# Substitutions in a nanobody designed against Cas2

The target was the CRISPR-associated endoribonuclease Cas2 from Pseudomonadota.

Target sequence: MKWIIAYDIADKKRLTRAHRYLRNIAIPLQNSTFLFSGSLKALETHFAVLTANLNAKEDDVRAYPLYGKLYNLGQRALPEGILLIDFPETHLARLPENP

Starting nanobody: QVQLQESGGGLVQAGGSLRLSCAASGYTFSSATMAWYRQAPGKEREFVAAILRGGSTNYADSVKGRFTISRDNAKNTVYLQMNSLKPEDTAVYYCAALDFEGGQFRIYWGQGTQVTVSS

All structures and outcomes described here were predicted computationally, and none was measured in an experiment.

## CDR3 and the target helix

The first design, I107->V in CDR3 (numbered sequentially along the chain), was predicted to be advantageous and became the template for further substitutions. Valine retained isoleucine's contact with target T51, and binder F105 now reached that threonine too. The shorter side chain may have left room for the ring.

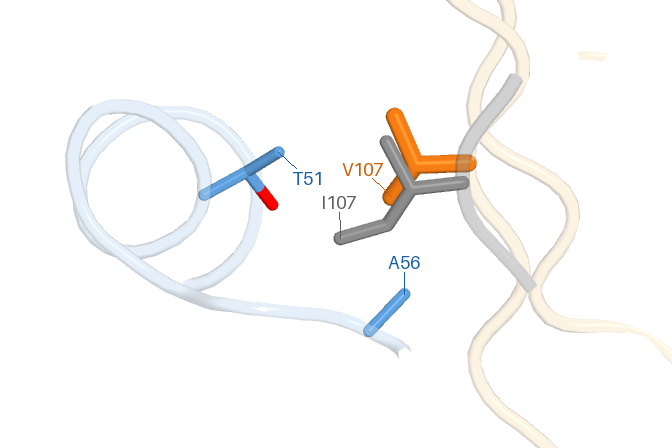
I107->V near target T51 and A56, with the old side chain gray, the new one orange and target residues blue. The close-ups each come from a single predicted structure, whose polar contacts are dashed; some don't hold up in repeat predictions, and the text doesn't count them.

Combining L98->V and F100->P in CDR3 was predicted to be severely damaging. In the template, L98 lay against target A48 and T51, and F100 against target E44 and F47. The variant could not be placed reliably, perhaps because both substitutions reduced hydrophobic coverage of the helix while proline also constrained the loop.

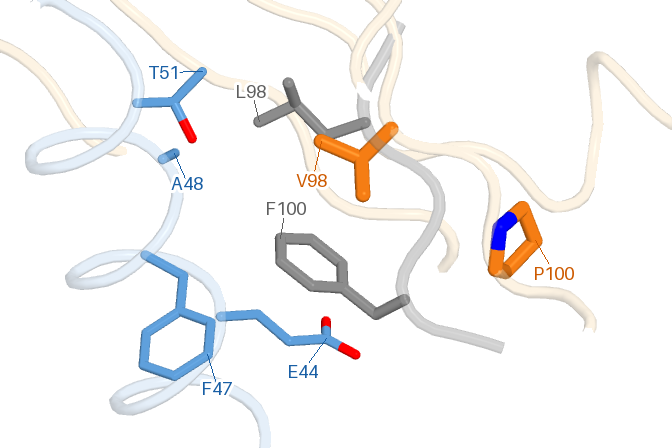
L98->V and F100->P overlaid on the template pose, with target E44, F47, A48 and T51.

The CDR3 pair L98->S and F105->I was also predicted to be strongly damaging. Both original residues had touched target T51, and no dependable binding mode remained. A small polar serine would suit the nonpolar surface around target A48 poorly, although its effect was not isolated.

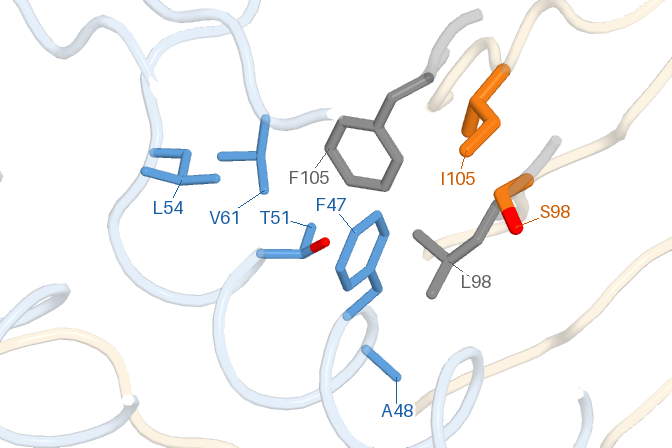
L98->S and F105->I overlaid on the template pose, with target F47, A48, T51, L54 and V61.

## CDR2 and the neighboring loops

For L52->R in CDR2 with F100->H in CDR3, the prediction was severe damage. L52 had rested against target K41, where arginine would bring like charges together, and histidine would offer target F47 a more polar partner. Either could explain why the binder's position became uncertain.

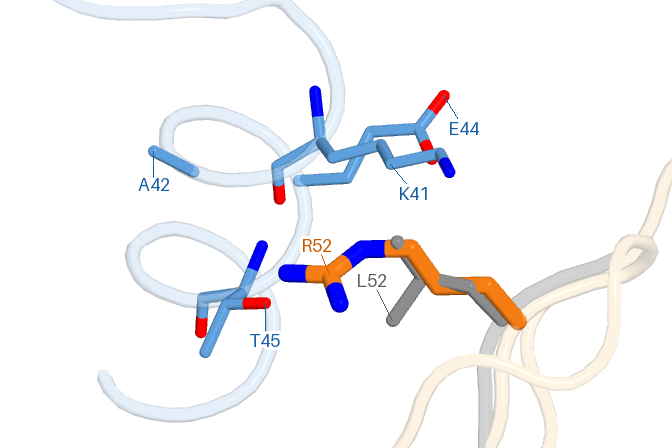
L52->R overlaid on the template pose, with target K41, A42, E44 and T45.

R53->T in CDR2 was predicted to be damaging and was not retained. Neither residue contacted the target consistently, while binder G103 gained a backbone hydrogen bond to target A63. These contacts did not explain the decline.

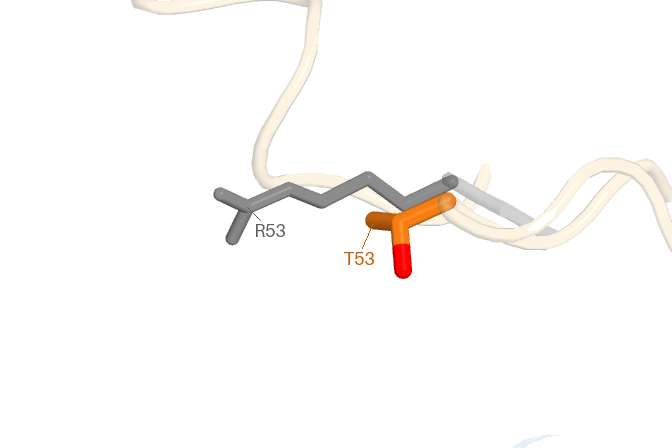
R53->T, with no target residue near enough to draw.

Together, T33->I in CDR1 and Q104->R in CDR3 were predicted to be advantageous, and both entered the template. Threonine had only grazed target E44, whereas isoleucine packed against it, plausibly using the nonpolar stem of the glutamate. Binder position 104 made no persistent contact before or after, but a contribution from it could not be excluded.

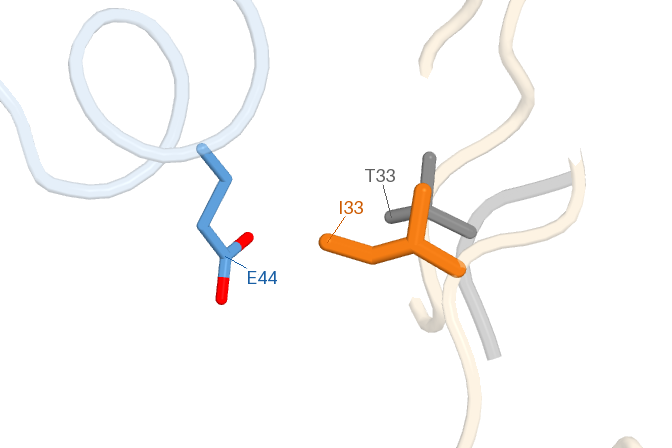
T33->I beside target E44.

A design carrying I33->N in CDR1 and F105->W in CDR3 was predicted to be damaging. The binder adopted a different pose, with position 33 leaving target E44 for L84. F105 had lightly touched target T51, L54 and V61, whereas tryptophan lay against target P28, P79, E80, G81 and L84. The polar asparagine, the larger ring or both may have fitted the original site poorly.

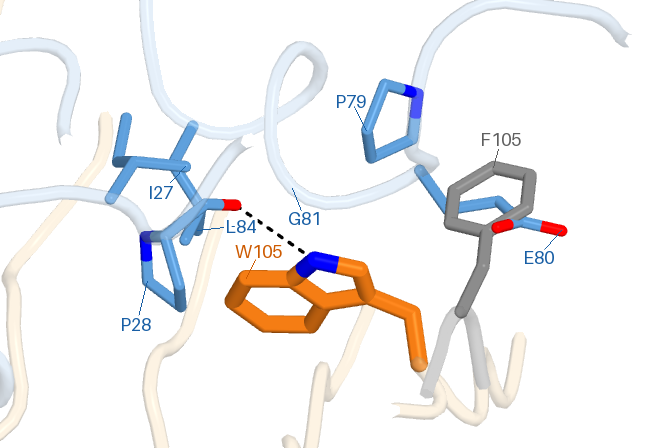
F105->W with the earlier binder overlaid on the new pose, near target I27, P28, P79, E80, G81 and L84.

G54->S in CDR2 was predicted to be tolerated, with no clear gain, so the template kept glycine. Serine brushed target K41 where glycine had made no lasting contact, apparently too small an addition to matter.

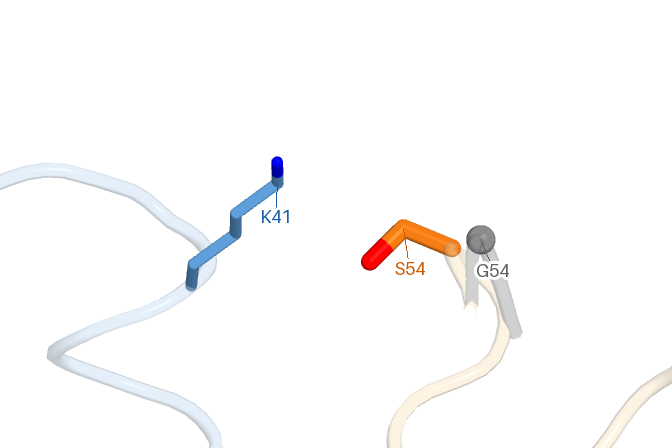
G54->S beside target K41.

Nearby in CDR2, S56->I was predicted to be highly damaging. The serine had hydrogen-bonded to target K41, and the variant had no reliable pose. Isoleucine's side chain cannot accept that bond, which suggested that the lysine needed a polar partner here.

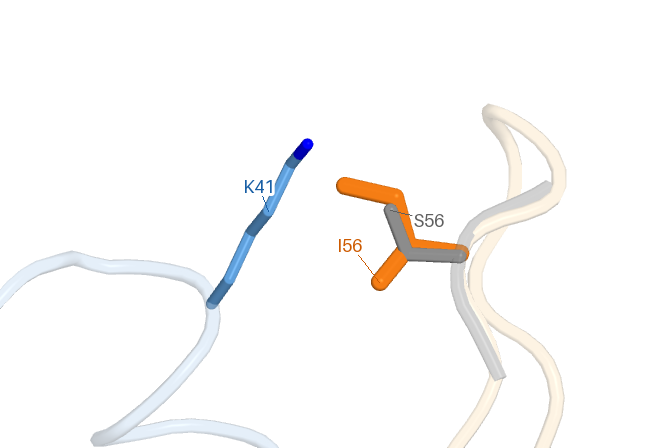
S56->I overlaid on the template pose, beside target K41.

Pairing R53->T in CDR2 with F105->L in CDR3 was predicted to be advantageous, and both were carried forward. Unlike the arginine, T53 packed against target E44 and hydrogen-bonded to it through both backbone and side chain. L105 replaced glancing contacts with packing against target F47 and V61, plus a backbone hydrogen bond to V61. Binder L52 also reached target E44, binder G103 bonded to the backbone of target A63, and binder R104 formed a salt bridge with target D60.

Leucine may have let CDR3 settle along the target strand. Since R53->T alone had been damaging in an earlier template, its value probably depended on its surroundings, such as binder I33 or L105.

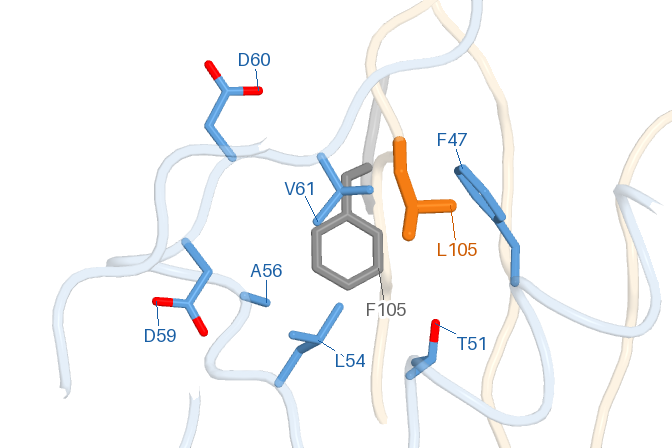
F105->L among target F47, T51, L54, A56, D59, D60 and V61.

Severe damage was predicted for A50->G in CDR2. Alanine had made only marginal contact with target A48, yet the glycine variant could not be positioned with confidence. That contact hardly explained so large an effect, and the methyl group may instead have supported the binder's own structure.

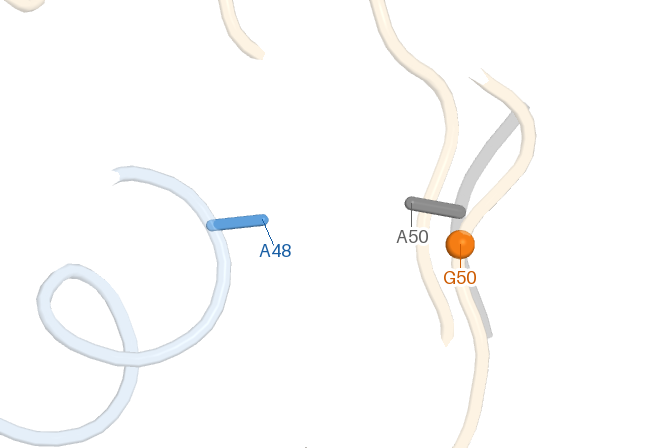
A50->G beside target A48.

S56->D in CDR2 and F100->L in CDR3 were jointly predicted to be advantageous, giving a new template. Aspartate stayed against target K41 and replaced serine's hydrogen bond with a salt bridge, while leucine preserved phenylalanine's packing against target F47. Charge pairing was a plausible source of the gain, although neither substitution was tested alone.

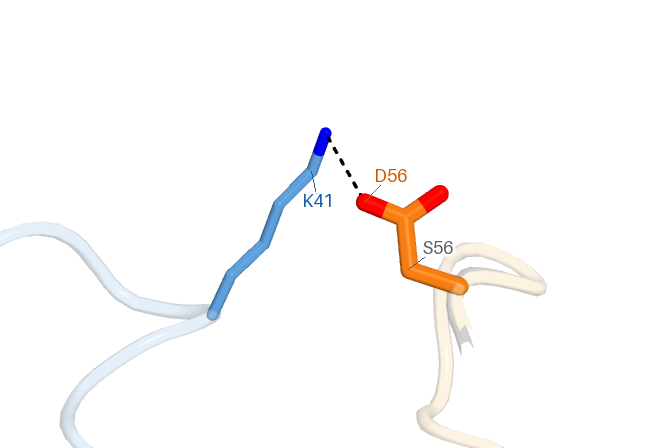
S56->D beside target K41.

## The interface rim and the target strand

G54->S in CDR2 with E101->R in CDR3 was predicted to be tolerated but was not adopted. Serine added packing against target K41 without evident benefit. Binder position 101 had no stable target contact with either charge.

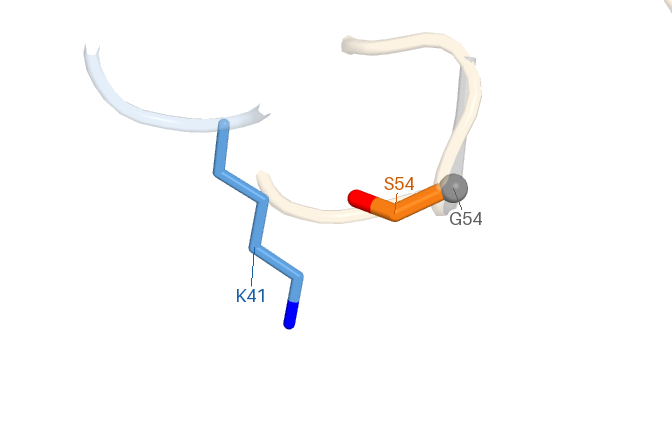
G54->S next to target K41.

The prediction for A32->L in CDR1 with N58->A in CDR2 was also neutral, and the template was unchanged. Neither residue at binder position 32 engaged the target. A58 kept asparagine's packing against target T45 but lost its hydrogen bond, suggesting that this bond was dispensable.

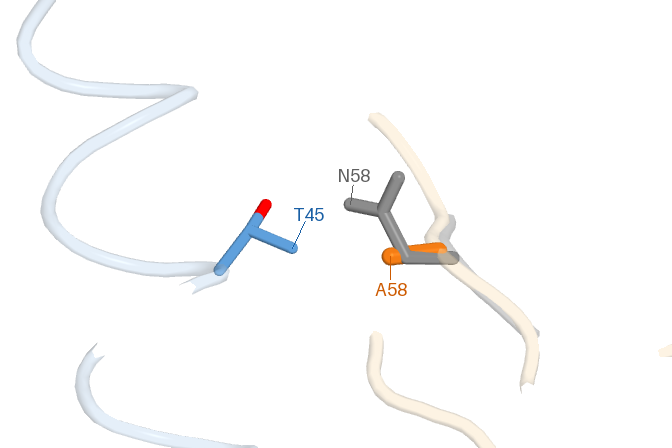
N58->A beside target T45.

Introducing T53->H in CDR2 and G103->W in CDR3 was predicted to be damaging. Histidine lost threonine's hydrogen bonds to target E44 and scarcely reached it, and binder L52 lost its packing there too. Tryptophan kept the backbone bond to target A63 and added contacts with target W3, Y64 and P65. The extra surface apparently did not offset the losses at the helix.

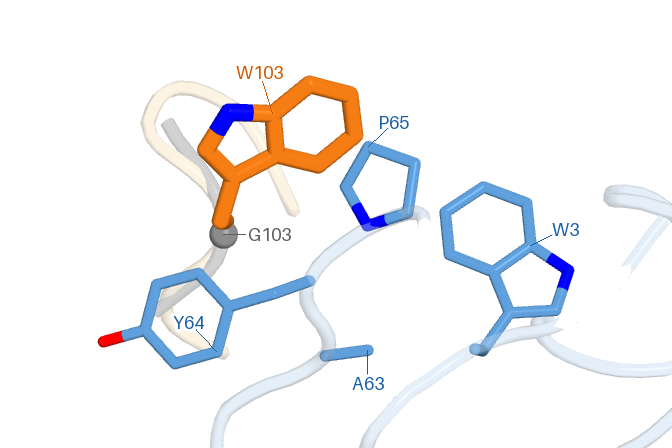
G103->W near target W3, A63, Y64 and P65.

Within CDR3, G102->I with L105->H was predicted to be strongly damaging. Position 102 merely traded a faint contact with target Y64 for one with A63. Histidine only skimmed target T51 and V61, losing leucine's packing and backbone bond. The bond from binder G103 to target A63 also disappeared, as did packing of binder R104 against target R62. CDR3 seemed to have loosened from the strand, and contacts gained by framework E44 and R45 with target R17 and N53, respectively, did not compensate.

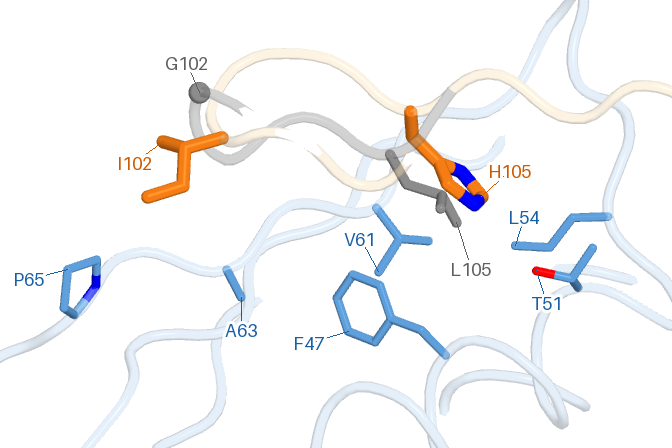
G102->I and L105->H with target F47, T51, L54, V61, A63 and P65.

T28->P in CDR1, combined with G54->S in CDR2, was predicted to be tolerated, and neither was kept. Binder position 28 had no regular target partner before or after. Serine again lay against target K41 with no apparent advantage over glycine.

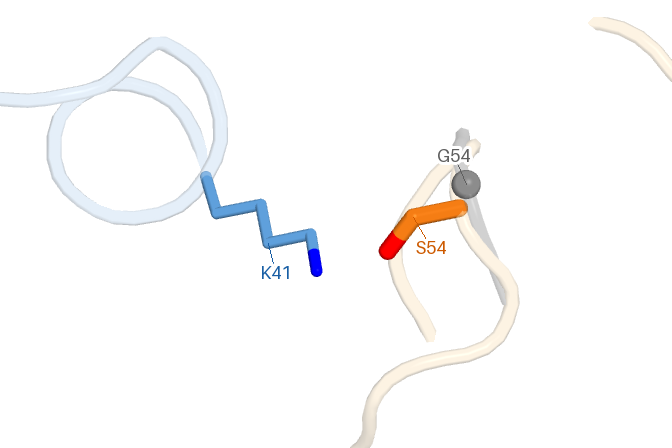
G54->S shown with target K41.

The design combining L52->Y in CDR2 and V107->D in CDR3 was predicted to be severely damaging. L52 had contacted target K41 and E44, and V107 had contacted target T51, but no trustworthy pose emerged for the variant. Tyrosine may have crowded the helix, or aspartate may have placed an unpaired charge in a packed site.

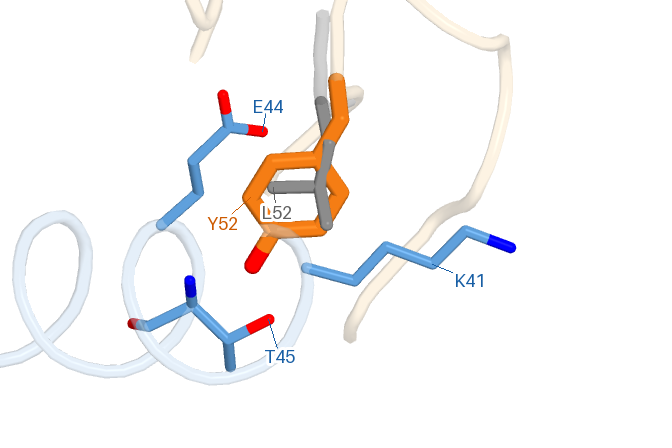
L52->Y overlaid on the template pose, with target K41, E44 and T45.

On its own, E101->R in CDR3 was predicted to be tolerated and left the template unchanged. Neither side chain held a contact with the target, consistent with the indifference to charge reversal.

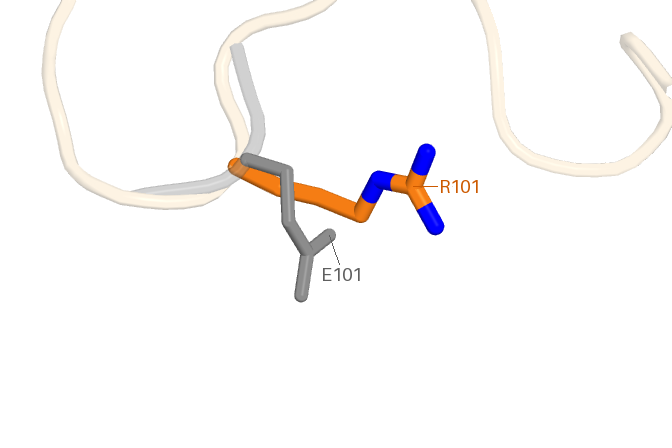
E101->R, with no target residue within drawing range.

## The interface as a whole

The best design carried T33->I, R53->T, S56->D, F100->L, Q104->R, F105->L and I107->V. Together these were predicted to be highly advantageous relative to the starting nanobody, and the interface was modelled with confidence.

Final nanobody: QVQLQESGGGLVQAGGSLRLSCAASGYTFSSAIMAWYRQAPGKEREFVAAILTGGDTNYADSVKGRFTISRDNAKNTVYLQMNSLKPEDTAVYYCAALDLEGGRLRVYWGQGTQVTVSS

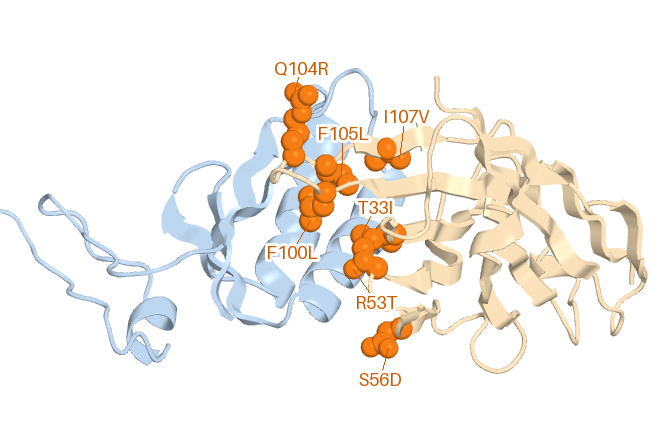
The final complex, with the target pale blue, the binder pale orange and side chains that differ from the start as orange spheres.

The predictions favored medium-sized hydrophobic side chains at binder positions 98, 100, 105 and 107, covering target F47, A48, T51 and V61. The framework aromatics Y37, F47 and W109 extended this packing along the helix, and framework E44 paired with target R17, although none of these was varied. Along the target strand, the favored arrangement had backbone hydrogen bonds from binder G103 and L105 to target A63 and V61. Binder R104 ended up against the like-charged target R62, so its value remained uncertain.

At the charged end of the target helix, the predictions favored a hydrogen-bond acceptor such as aspartate at binder position 56, facing target K41. They also favored surrounding target E44 with the binder's nonpolar I33 and L52 and hydrogen-bonding T53. Binder positions 28, 32, 54, 58 and 101 accepted the substitutions tried without benefit.

The clearest things to avoid in the binder were glycine at 50 and isoleucine at 56. Paired substitutions also argued, less directly, against shrinking L98, placing proline at 100, putting polar or charged residues in the hydrophobic positions, and introducing bulky rings at 52, 53, 103 or 105, even where they added contacts.